The most distinctive residue of this site is an aspartate in a helix of the target, which sits close to a glutamate in the neighboring loop and gives that part of the surface a strong negative charge. The target is the PDZ domain of mouse GIPC1, and the binder is an antibody Fv with a heavy and a light chain. Every structure, contact and binding verdict below was computed, and none was measured in an experiment.

Target sequence: EVEVFKSEEALGLTITDNGAGYAFIKRIKEGSVIDHIQLISVGDMIEAINGQSLLGCRHYEVARLLKELPRGRTFTLKLTE

Starting antibody: VH: EVQLVESGGGLVQPKGSLKLSCAASGFTFSNDSMNWVRQAPGKGLEWVARISNKANNLVTYYADSVKDRFTISRDDSQSMLYLQMNNLKTEDTAMYYCVRYSRPYWGQGTSVTVSS VL: DIQMTQSPASLSASVGETVTITCRASGNANYRVAWFQQKQGKSPQLLVYNAKNLADGVPSRFSGSGSGTQYSLKINSLQPEDFGSYYCQHNGTGTTTFGGGTKLEIK

The two are predicted to dock like this:
């Protein structure tokens, strides 16, 4: 699990899926909130946000959940390499 | 297991050139930004250069101290990182580390000595 | 680029003591600060990311803090394995800067 402080509206993630399992990270924008953490990599699967499982969620649902997280607060990501 | 193995260091005269290589294995090399970091004998760490991953279009960045003299490059098909060093100066003498940016992993380094 | 001024440059302490190492950024680093430990003859290892989060496997006696231009690494109850050099790091867009380092020695 990785803690992320959402200091900006955009986290810098591009997310995709293959229609099964978990969505995964396709791109991390350099200099973004996510890029600075250095524990998050392209190809990681996003298993949970704030402890809620994302199994079966499409990438656009995961992106919406991330967009809706409040700015100025910390959230957690559970990732699998 | 992740491995980064640097090579190509050695003794070179001022104004000379040297090309360092780093062989990567154990991870998807094209997914990661890569860096060169150096450490002069008895001194601290100094970042040298970065090349972004394929998704970020392989953009290069350099420390001011090496700009226009050093060129970072990569060959994703062979999982290789390179540093071409031209117009070398005595202050470039250091151990040079190949460093993966995400989930940082450092190689063991290759030594470069620039001396008359 | 944001420059990191690290202090002290060296520090002597005994096992069991608590020490604090600081880095001052030349501008707002916005929590984009990491701390690394380098033991003699070895490559650096990540201790703290994002100013205050411990990397996996790092003992809880390490802690990071700070905001804006001031950041600190605190080591409680020093152990023999904690002696070595420590560096703060700031990551900008594409660029990286390191503090000058702190050598932590056994008293």
């Amino acid at each position: 699990e990785v803690e992320v402080f959402k200091s900006e509206e955009a986290l810098g993630l591009t997310i995709t899926d293959n229609g099964a399992g978990y969505a995964f990270i396709k791109r991390i924008k350099e200099g973004s909130v996510i890029d600075h953490i250095q524990l998050i990599s392209v190809g990681d699967m996003i298993e949970a946000i704030n402890g809620q499982s994302l199994l079966g969620c499409r990438h656009y649902e995961v992106a919406r959940l991330l967009k809706e997280l409040p700015r100025g607060r910390t959230f957690t990501l559970k990732l699998t390499e | 297991e992740v491995q980064l193995v640097e090579s190509g260091g050695g003794l070179v005269q001022p104004k000379g050139s040297l090309k360092l290589s780093c062989a990567a294995s154990g991870f998807t090399f094209s997914n990661d930004s890569m860096n060169w970091v150096r450490q002069a004998p008895g001194k601290g760490l100094e970042w040298v250069a970065r090349i972004s991953n394929k998704a970020n279009n392989l953009v290069t960045y350099y420390a001011d101290s090496v700009k226009d003299r050093f060129t970072i490059s990569r060959d994703d098909s062979q999982s290789m990182l390179y540093l071409q060093m031209n117009n070398l100066k005595t202050e470039d003498t250091a151990m040079y580390y190949c460093v993966r940016y995400s989930r940082p992993y450092w190689g063991q380094g290759t030594s470069v000595t620039v001396s008359s | 680029d944001i420059q990191m001024t690290q202090s002290p440059a060296s520090l002597s302490a005994s096992v069991g003591e608590t020490v604090t190492i600081t880095c001052r950024a030349s501008g707002n680093a916005n929590y984009r600060v990491a701390w690394f430990q380098q033991k003699q003859g070895k490559s650096p290892q990540l201790l703290v990311y994002n100013a205050k989060n411990l990397a996996d496997g790092v003992p809880s006696r390490f802690s990071g803090s700070g905001s804006g231009t001031q950041y600190s690494l605190k080591i409680n109850s020093l152990q023999p394995e904690d002696f070595g050099s420590y560096y703060c790091q700031h990551n900008g867009t594409g660029t990286t800067t390191f503090g000058g380092g702190t050598k932590l020695e056994i008293k």

Numbering runs sequentially along each chain, so it differs from the usual antibody schemes. The acidic pair is target Asp35 and Glu30. In the starting design, the first reference, heavy Arg50 formed salt bridges with both. Heavy Tyr101 and Arg103 covered the stretch from Asp35 to Leu39, and the light chain lay over Val2, His36 and Leu39. Each variant below was compared with the reference of its moment.

### Variant 1: heavy Y101A

This substitution in the third heavy CDR loop was predicted to be very harmful. Tyr101 had packed on target Asp35 and Gln38, its side chain had hydrogen-bonded to the backbone of Asp35, and its own backbone had bonded to Gln38. Alanine could not be placed reliably. The likely reason is that it has neither the ring nor the hydroxyl. The reference stayed as it was.

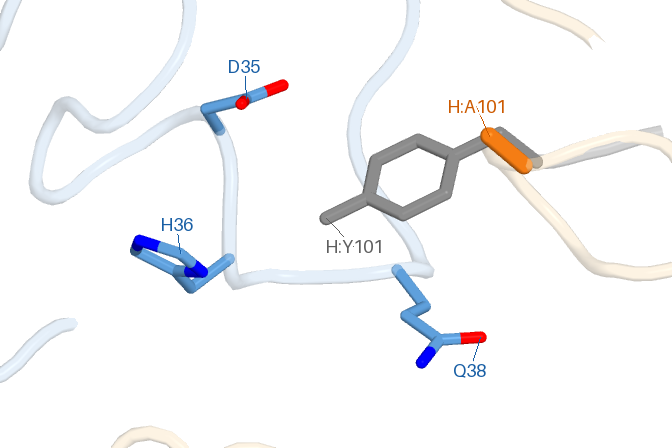
Heavy Y101A, with the old side chain gray, the new one orange and target Asp35, His36 and Gln38 blue. These views use one predicted model apiece and draw its polar contacts as dashes; some don't hold up in repeat predictions, and the text doesn't count them.

### Variant 2: heavy N56F / light N91T

With both substitutions in place, predicted binding was far weaker. Heavy Asn56, in the second CDR loop, had hydrogen-bonded to the backbone of target Ile28 and packed on Glu30, while light Asn91, in the third, had hydrogen-bonded to Gln38. Neither new side chain had a dependable position. Phenylalanine cannot replace the amide's hydrogen bond, but this pair alone could not show which change did the damage. The reference was kept.

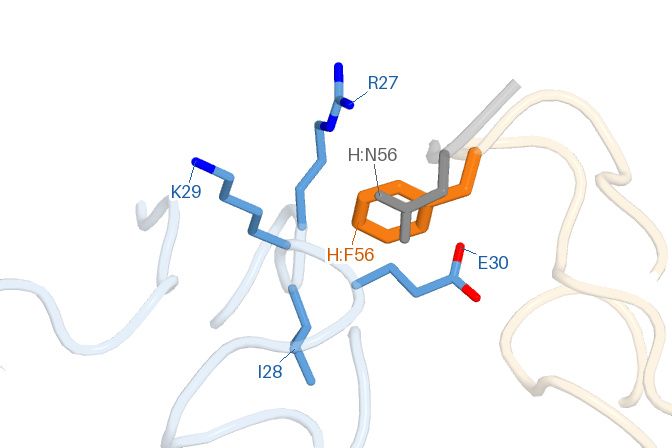
Heavy N56F beside target Arg27, Ile28, Lys29 and Glu30.

### Variant 3: light Y49Q

This light-chain framework substitution was predicted to be harmless, with binding about level with the reference. Tyr49 had packed on target Val2, Ile37 and Leu39. Gln49 still packed on Leu39, added Gln38, and hydrogen-bonded to the Gln38 backbone. Elsewhere, heavy Ser102, light Asn53 and light Thr93 each lost a contact, while heavy Asn56 gained a bond to the Glu30 backbone. New polar contacts may have offset the lost aromatic surface. The reference did not change.

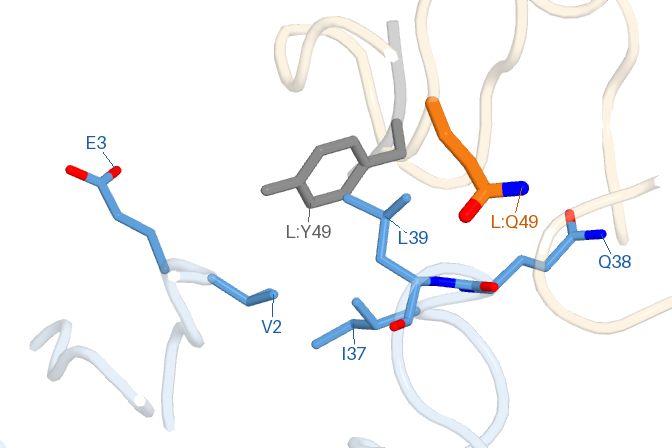
Light Y49Q with target Val2, Glu3, Ile37, Gln38 and Leu39.

### Variant 4: heavy N56S / heavy Y101F

Together these substitutions were predicted to diminish binding, plainly but less drastically than Y101A had. Asn56 had bonded to the Ile28 backbone, and Tyr101 to the backbone of Asp35. The model gave no trustworthy placement for either replacement. Phenylalanine keeps the ring but lacks the hydroxyl, and serine is shorter than asparagine, so either loss could have contributed. The reference was retained.

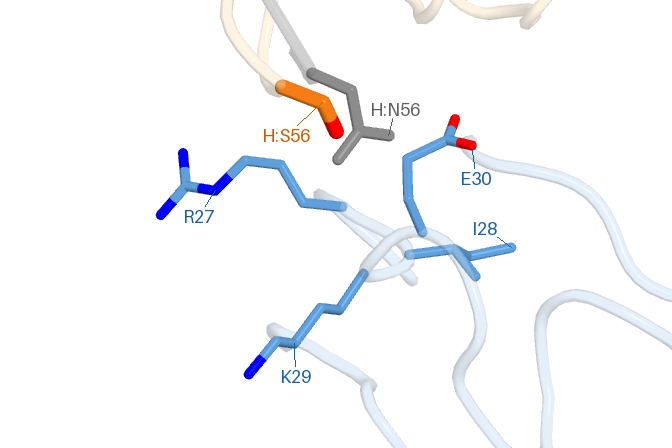
Heavy N56S near target Arg27, Ile28, Lys29 and Glu30.

### Variant 5: light R32Y / light N53T

Predicted binding was essentially unchanged by this pair. Light Arg32, in the first CDR loop, had formed a salt bridge with target Glu8 and had both packed on and hydrogen-bonded to His36; Tyr32 kept only the packing. Light Asn53, in the second loop, had bonded to Glu3, which Thr53 scarcely reached. Aromatic packing on His36 may have made up for the lost charge. The reference stood.

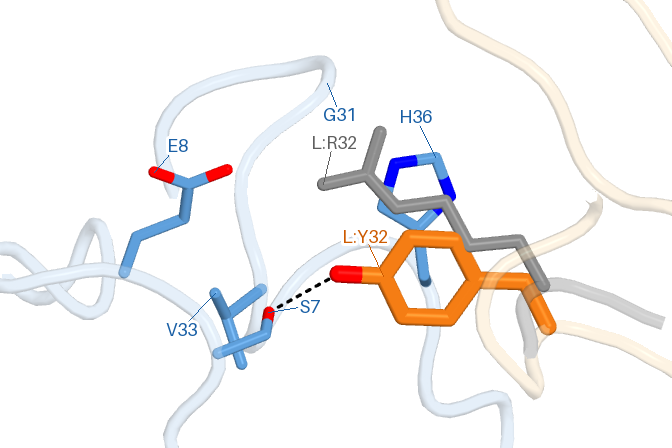
Light R32Y with target Ser7, Glu8, Gly31, Val33 and His36.

### Variant 6: heavy N56F

Tested by itself, this substitution was predicted to be very harmful. Asn56 had linked to the Ile28 backbone and packed on Glu30, whereas Phe56 had no position the model could support. A large nonpolar ring probably suits this polar spot poorly. The result showed that N56F was sufficient for a large loss in the earlier pair, leaving the share of light N91T unknown. The reference was unchanged.

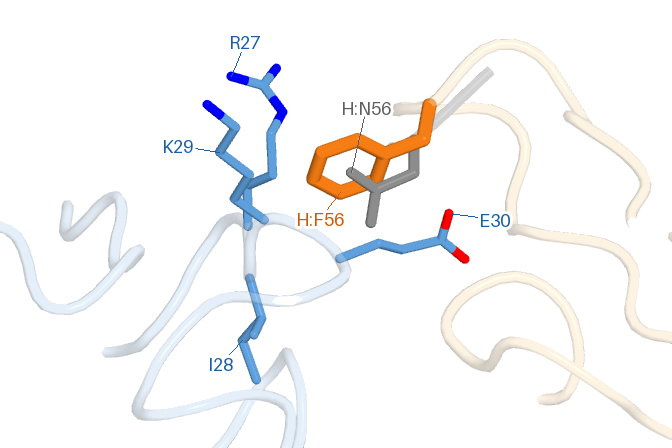
Heavy N56F laid onto the earlier design's pose, with target Arg27, Ile28, Lys29 and Glu30.

### Variant 7: heavy R50W

Replacing this arginine in the second heavy CDR loop made the modelled interaction much weaker. Arg50 had formed salt bridges with target Glu30 and Asp35, and no firm location emerged for Trp50. Tryptophan carries no positive charge, which probably left the acidic pair unanswered. The reference remained in place.

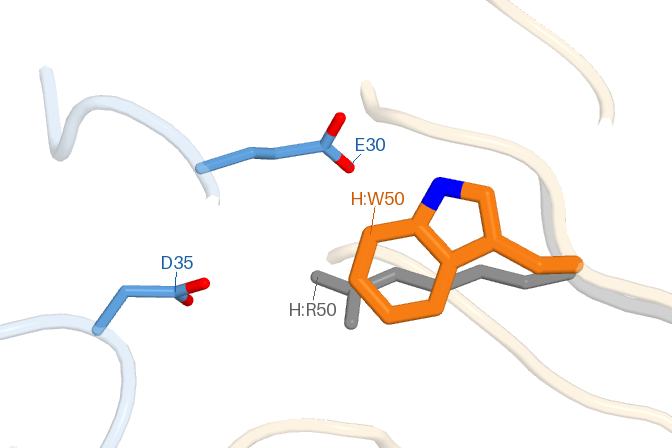
Heavy R50W laid onto the earlier design's pose, with target Glu30 and Asp35.

### Variant 8: heavy N31L

This substitution in the first heavy CDR loop was predicted to be harmful, to a plain rather than extreme degree. Asn31 had packed on target Val42, and Leu31 could not be positioned with confidence. Leucine might have been expected to suit a valine, so the contacts do not explain the loss. The same reference was carried forward.

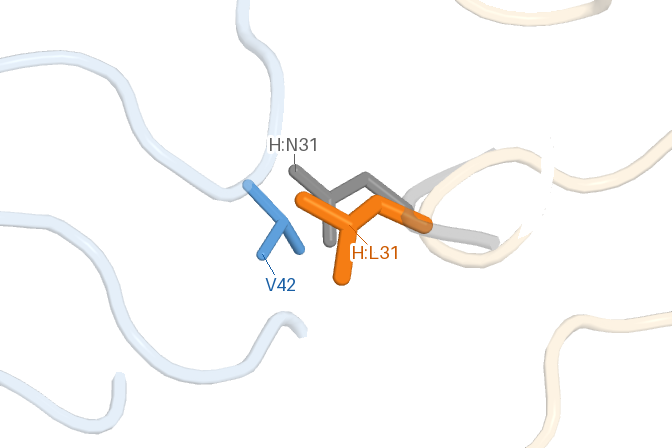
Heavy N31L beside target Val42.

### Variant 9: heavy S33K

Here the substitution was predicted to boost binding, and the variant became the new reference. Ser33, in the first heavy CDR loop, had hardly met Glu30. Lys33 packed on Glu30 and formed salt bridges with both Glu30 and Asp35, replacing those of Arg50. Heavy Ser52 and Asn56 gained hydrogen bonds to Glu30, the latter to its backbone, while Ala55 lost its backbone bond to Arg27. A positive charge at this position probably suited the acidic pair.

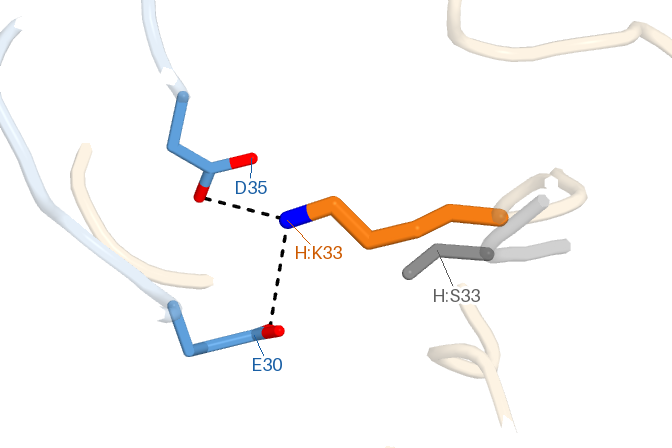
Heavy S33K facing target Glu30 and Asp35.

### Variant 10: heavy N56H / heavy P104G

Compared with the Lys33 reference, predicted binding was far weaker. Asn56 now bonded to the backbones of both Ile28 and Glu30 and packed on Glu30; Pro104, in the third CDR loop, only grazed Gln38. Neither replacement was placed convincingly. Histidine is polar but differs from asparagine in size and shape, which may have disturbed those bonds, though P104G could also have contributed. The reference was not replaced.

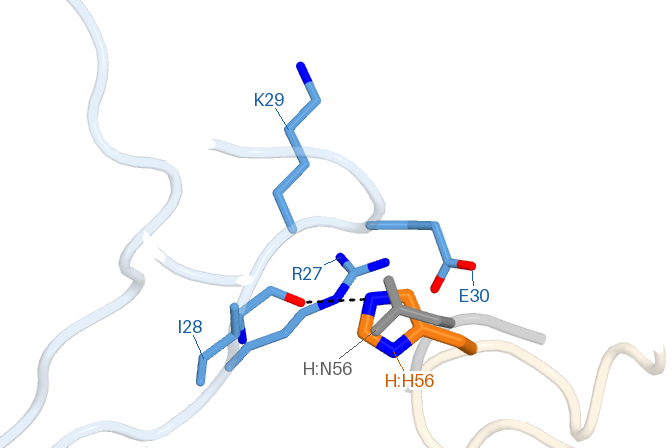
Heavy N56H with target Arg27, Ile28, Lys29 and Glu30.

### Variant 11: heavy Y101L / light Y49Q

The combination was predicted to be very harmful. Tyr101 had bonded to the Asp35 backbone and packed on Gln38, while light Tyr49 had packed on Leu39; the model settled on no clear pose for either new residue. Y49Q alone had been harmless in the earlier reference, so the loss of the tyrosine hydroxyl at heavy 101 is the likelier cause, though not a proven one. The reference held.

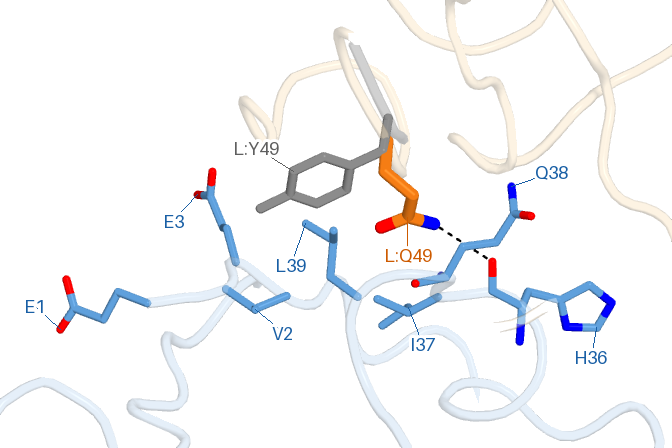
Light Y49Q with target Glu1, Val2, Glu3, His36, Ile37, Gln38 and Leu39.

### Variant 12: heavy K33G / light N91A

Predicted binding fell sharply with these two substitutions. Lys33 had made the salt bridges to Glu30 and Asp35, whereas light Asn91 had touched His36 and Gln38 only lightly. The new residues had no well-supported placement. Glycine removes the positive charge, a plausible reason for much of the loss, but the two changes were not separated. The reference kept its lysine.

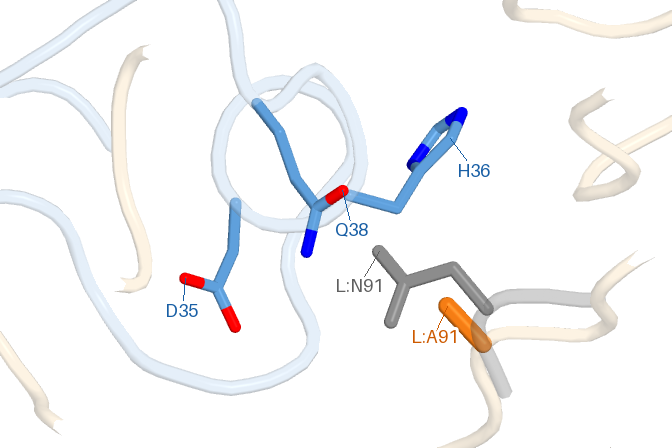
Light N91A near target Asp35, His36 and Gln38.

### Variant 13: light N53Y / light A55R

This pair in the second light CDR loop was predicted to be very helpful, and the variant became the reference. Asn53 had bonded to Glu3; Tyr53 packed on Glu3 and Thr74 and hydrogen-bonded to Thr74. Ala55 had made no lasting contact, while Arg55 packed on Leu39. Heavy Asn31 and light Asp56 gained bonds to the backbones of Val42 and Glu1, light Thr93 packed on Gly31, and heavy Arg103 lost its bond to Ser41. The larger side chains probably helped by covering more of the target.

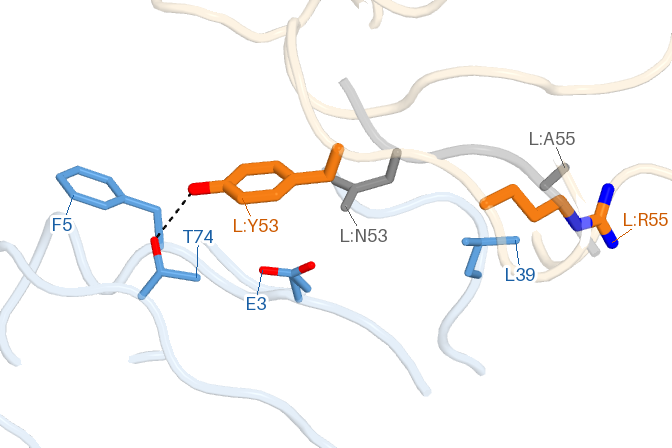
Light N53Y and A55R with target Glu3, Phe5, Leu39 and Thr74.

### Variant 14: light Y53N

Reversing one half of the previous pair, with Arg55 kept, made the modelled interaction weaker. Asn53 regained its hydrogen bond to Glu3 and packed there, but the contacts with Thr74 disappeared. Heavy Pro104 picked up packing on Gln38. The smaller, nonaromatic side chain probably gave up useful surface, so Tyr53 accounted for at least part of the earlier gain. The reference retained it.

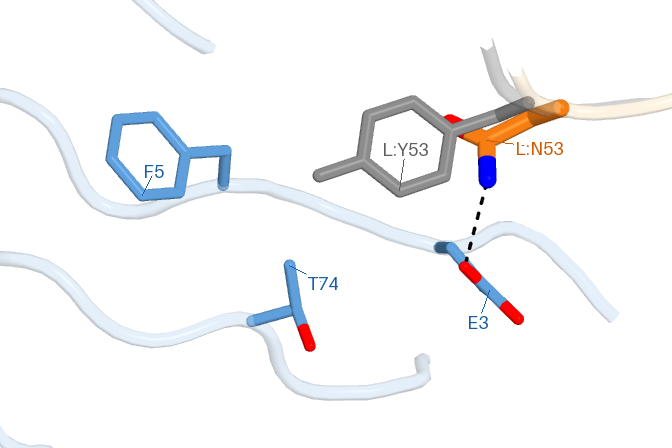
Light Y53N with target Glu3, Phe5 and Thr74.

### Variant 15: heavy R103I / light D56G

These substitutions were predicted to diminish binding severely. Ile103 kept the backbone pairing with Gln38 and the packing on Leu39 and Glu81, but lost the salt bridges to Asp44 and Glu81 and the side-chain bond to the Leu39 backbone. Gly56 lost the bond to the Glu1 backbone. Light Asn91 and Thr93 also lost contacts with Gln38 and His36. Loss of the arginine's charge is a probable cause, although the pair was not split. The reference was kept.

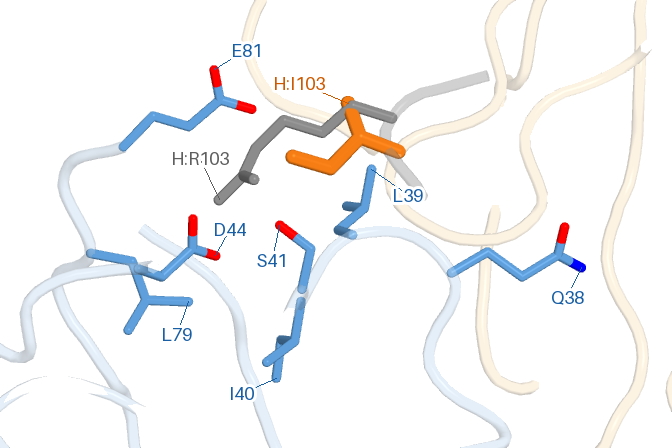
Heavy R103I with target Gln38, Leu39, Ile40, Ser41, Asp44, Leu79 and Glu81.

### Variant 16: heavy D32N / light R32Y

Predicted binding was stronger with this pair, which became the new reference. Heavy Asp32, in the first CDR loop, had hardly met Ser41; Asn32 hydrogen-bonded to it. Light Arg32 had packed on His36, and Tyr32 did the same. Heavy Asn31 lost its bond to the Val42 backbone. The new polar contact with Ser41 may have helped, but the two substitutions were never tested apart.

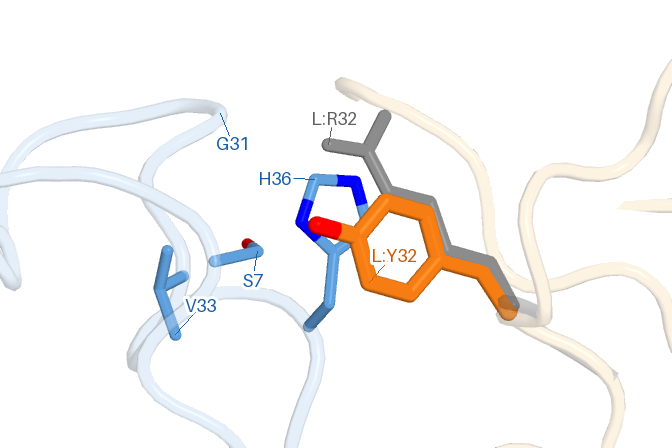
Light R32Y with target Ser7, Gly31, Val33 and His36.

### Variant 17: light D56M

This substitution was predicted to be harmless, leaving binding about level. Asp56, in the second light CDR loop, had hydrogen-bonded to the Glu1 backbone, and Met56 barely reached that residue. The lost bond was apparently worth little, perhaps because it lay at the chain's end. The reference did not change.

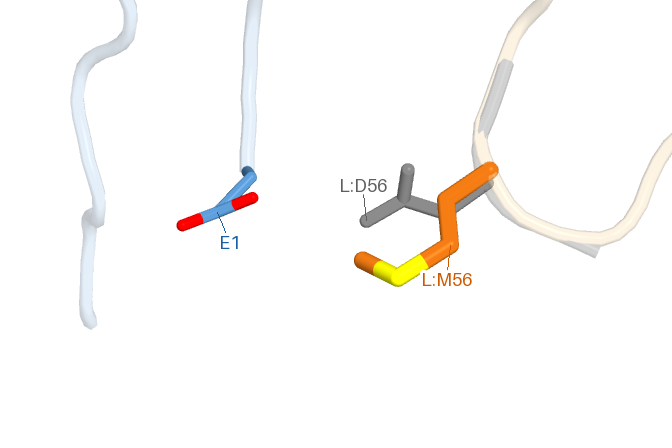
Light D56M beside target Glu1.

### What this target favored

The best design overall was the variant with heavy D32N and light R32Y, built on the earlier gains. It was predicted to bind far more strongly than the starting antibody.

Final antibody: VH: EVQLVESGGGLVQPKGSLKLSCAASGFTFSNNKMNWVRQAPGKGLEWVARISNKANNLVTYYADSVKDRFTISRDDSQSMLYLQMNNLKTEDTAMYYCVRYSRPYWGQGTSVTVSS VL: DIQMTQSPASLSASVGETVTITCRASGNANYYVAWFQQKQGKSPQLLVYNAKYLRDGVPSRFSGSGSGTQYSLKINSLQPEDFGSYYCQHNGTGTTTFGGGTKLEIK

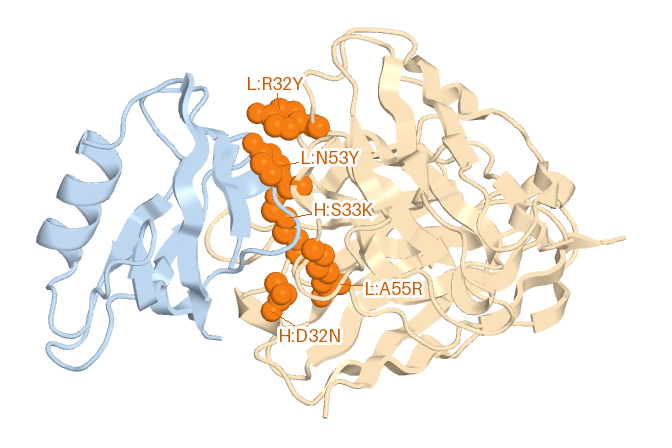
The whole final complex, with the target pale blue, the binder pale orange and the side chains that differ from the start as orange spheres.

The predictions favored a positive charge facing target Glu30 and Asp35. Lysine at heavy 33 supplied it in the final design. Arginine at heavy 50 did so at the start, when tryptophan there was very harmful; that position was not retested once Lys33 was present.

They also favored keeping tyrosine at heavy 101, where alanine alone was very harmful and phenylalanine and leucine appeared only in losing pairs. Asparagine at heavy 56 was similar: phenylalanine alone failed badly, while serine and histidine lost in combination. Arginine at heavy 103, facing Asp44 and Glu81, looked valuable, though isoleucine was tried only alongside another change. Leucine at heavy 31 was best avoided, for reasons the contacts left open.

On the light chain, tyrosine at position 53 was favored over asparagine for its reach to Glu3 and Thr74. Arg55, light Tyr32 and heavy Asn32 arrived in winning pairs, so their separate worth is unsettled. Light 49 and 56 seemed more forgiving, since glutamine and methionine, respectively, were harmless there when tried alone. For the next design, the predictions favor preserving the charged and polar heavy-chain core and exploring the light-chain edge.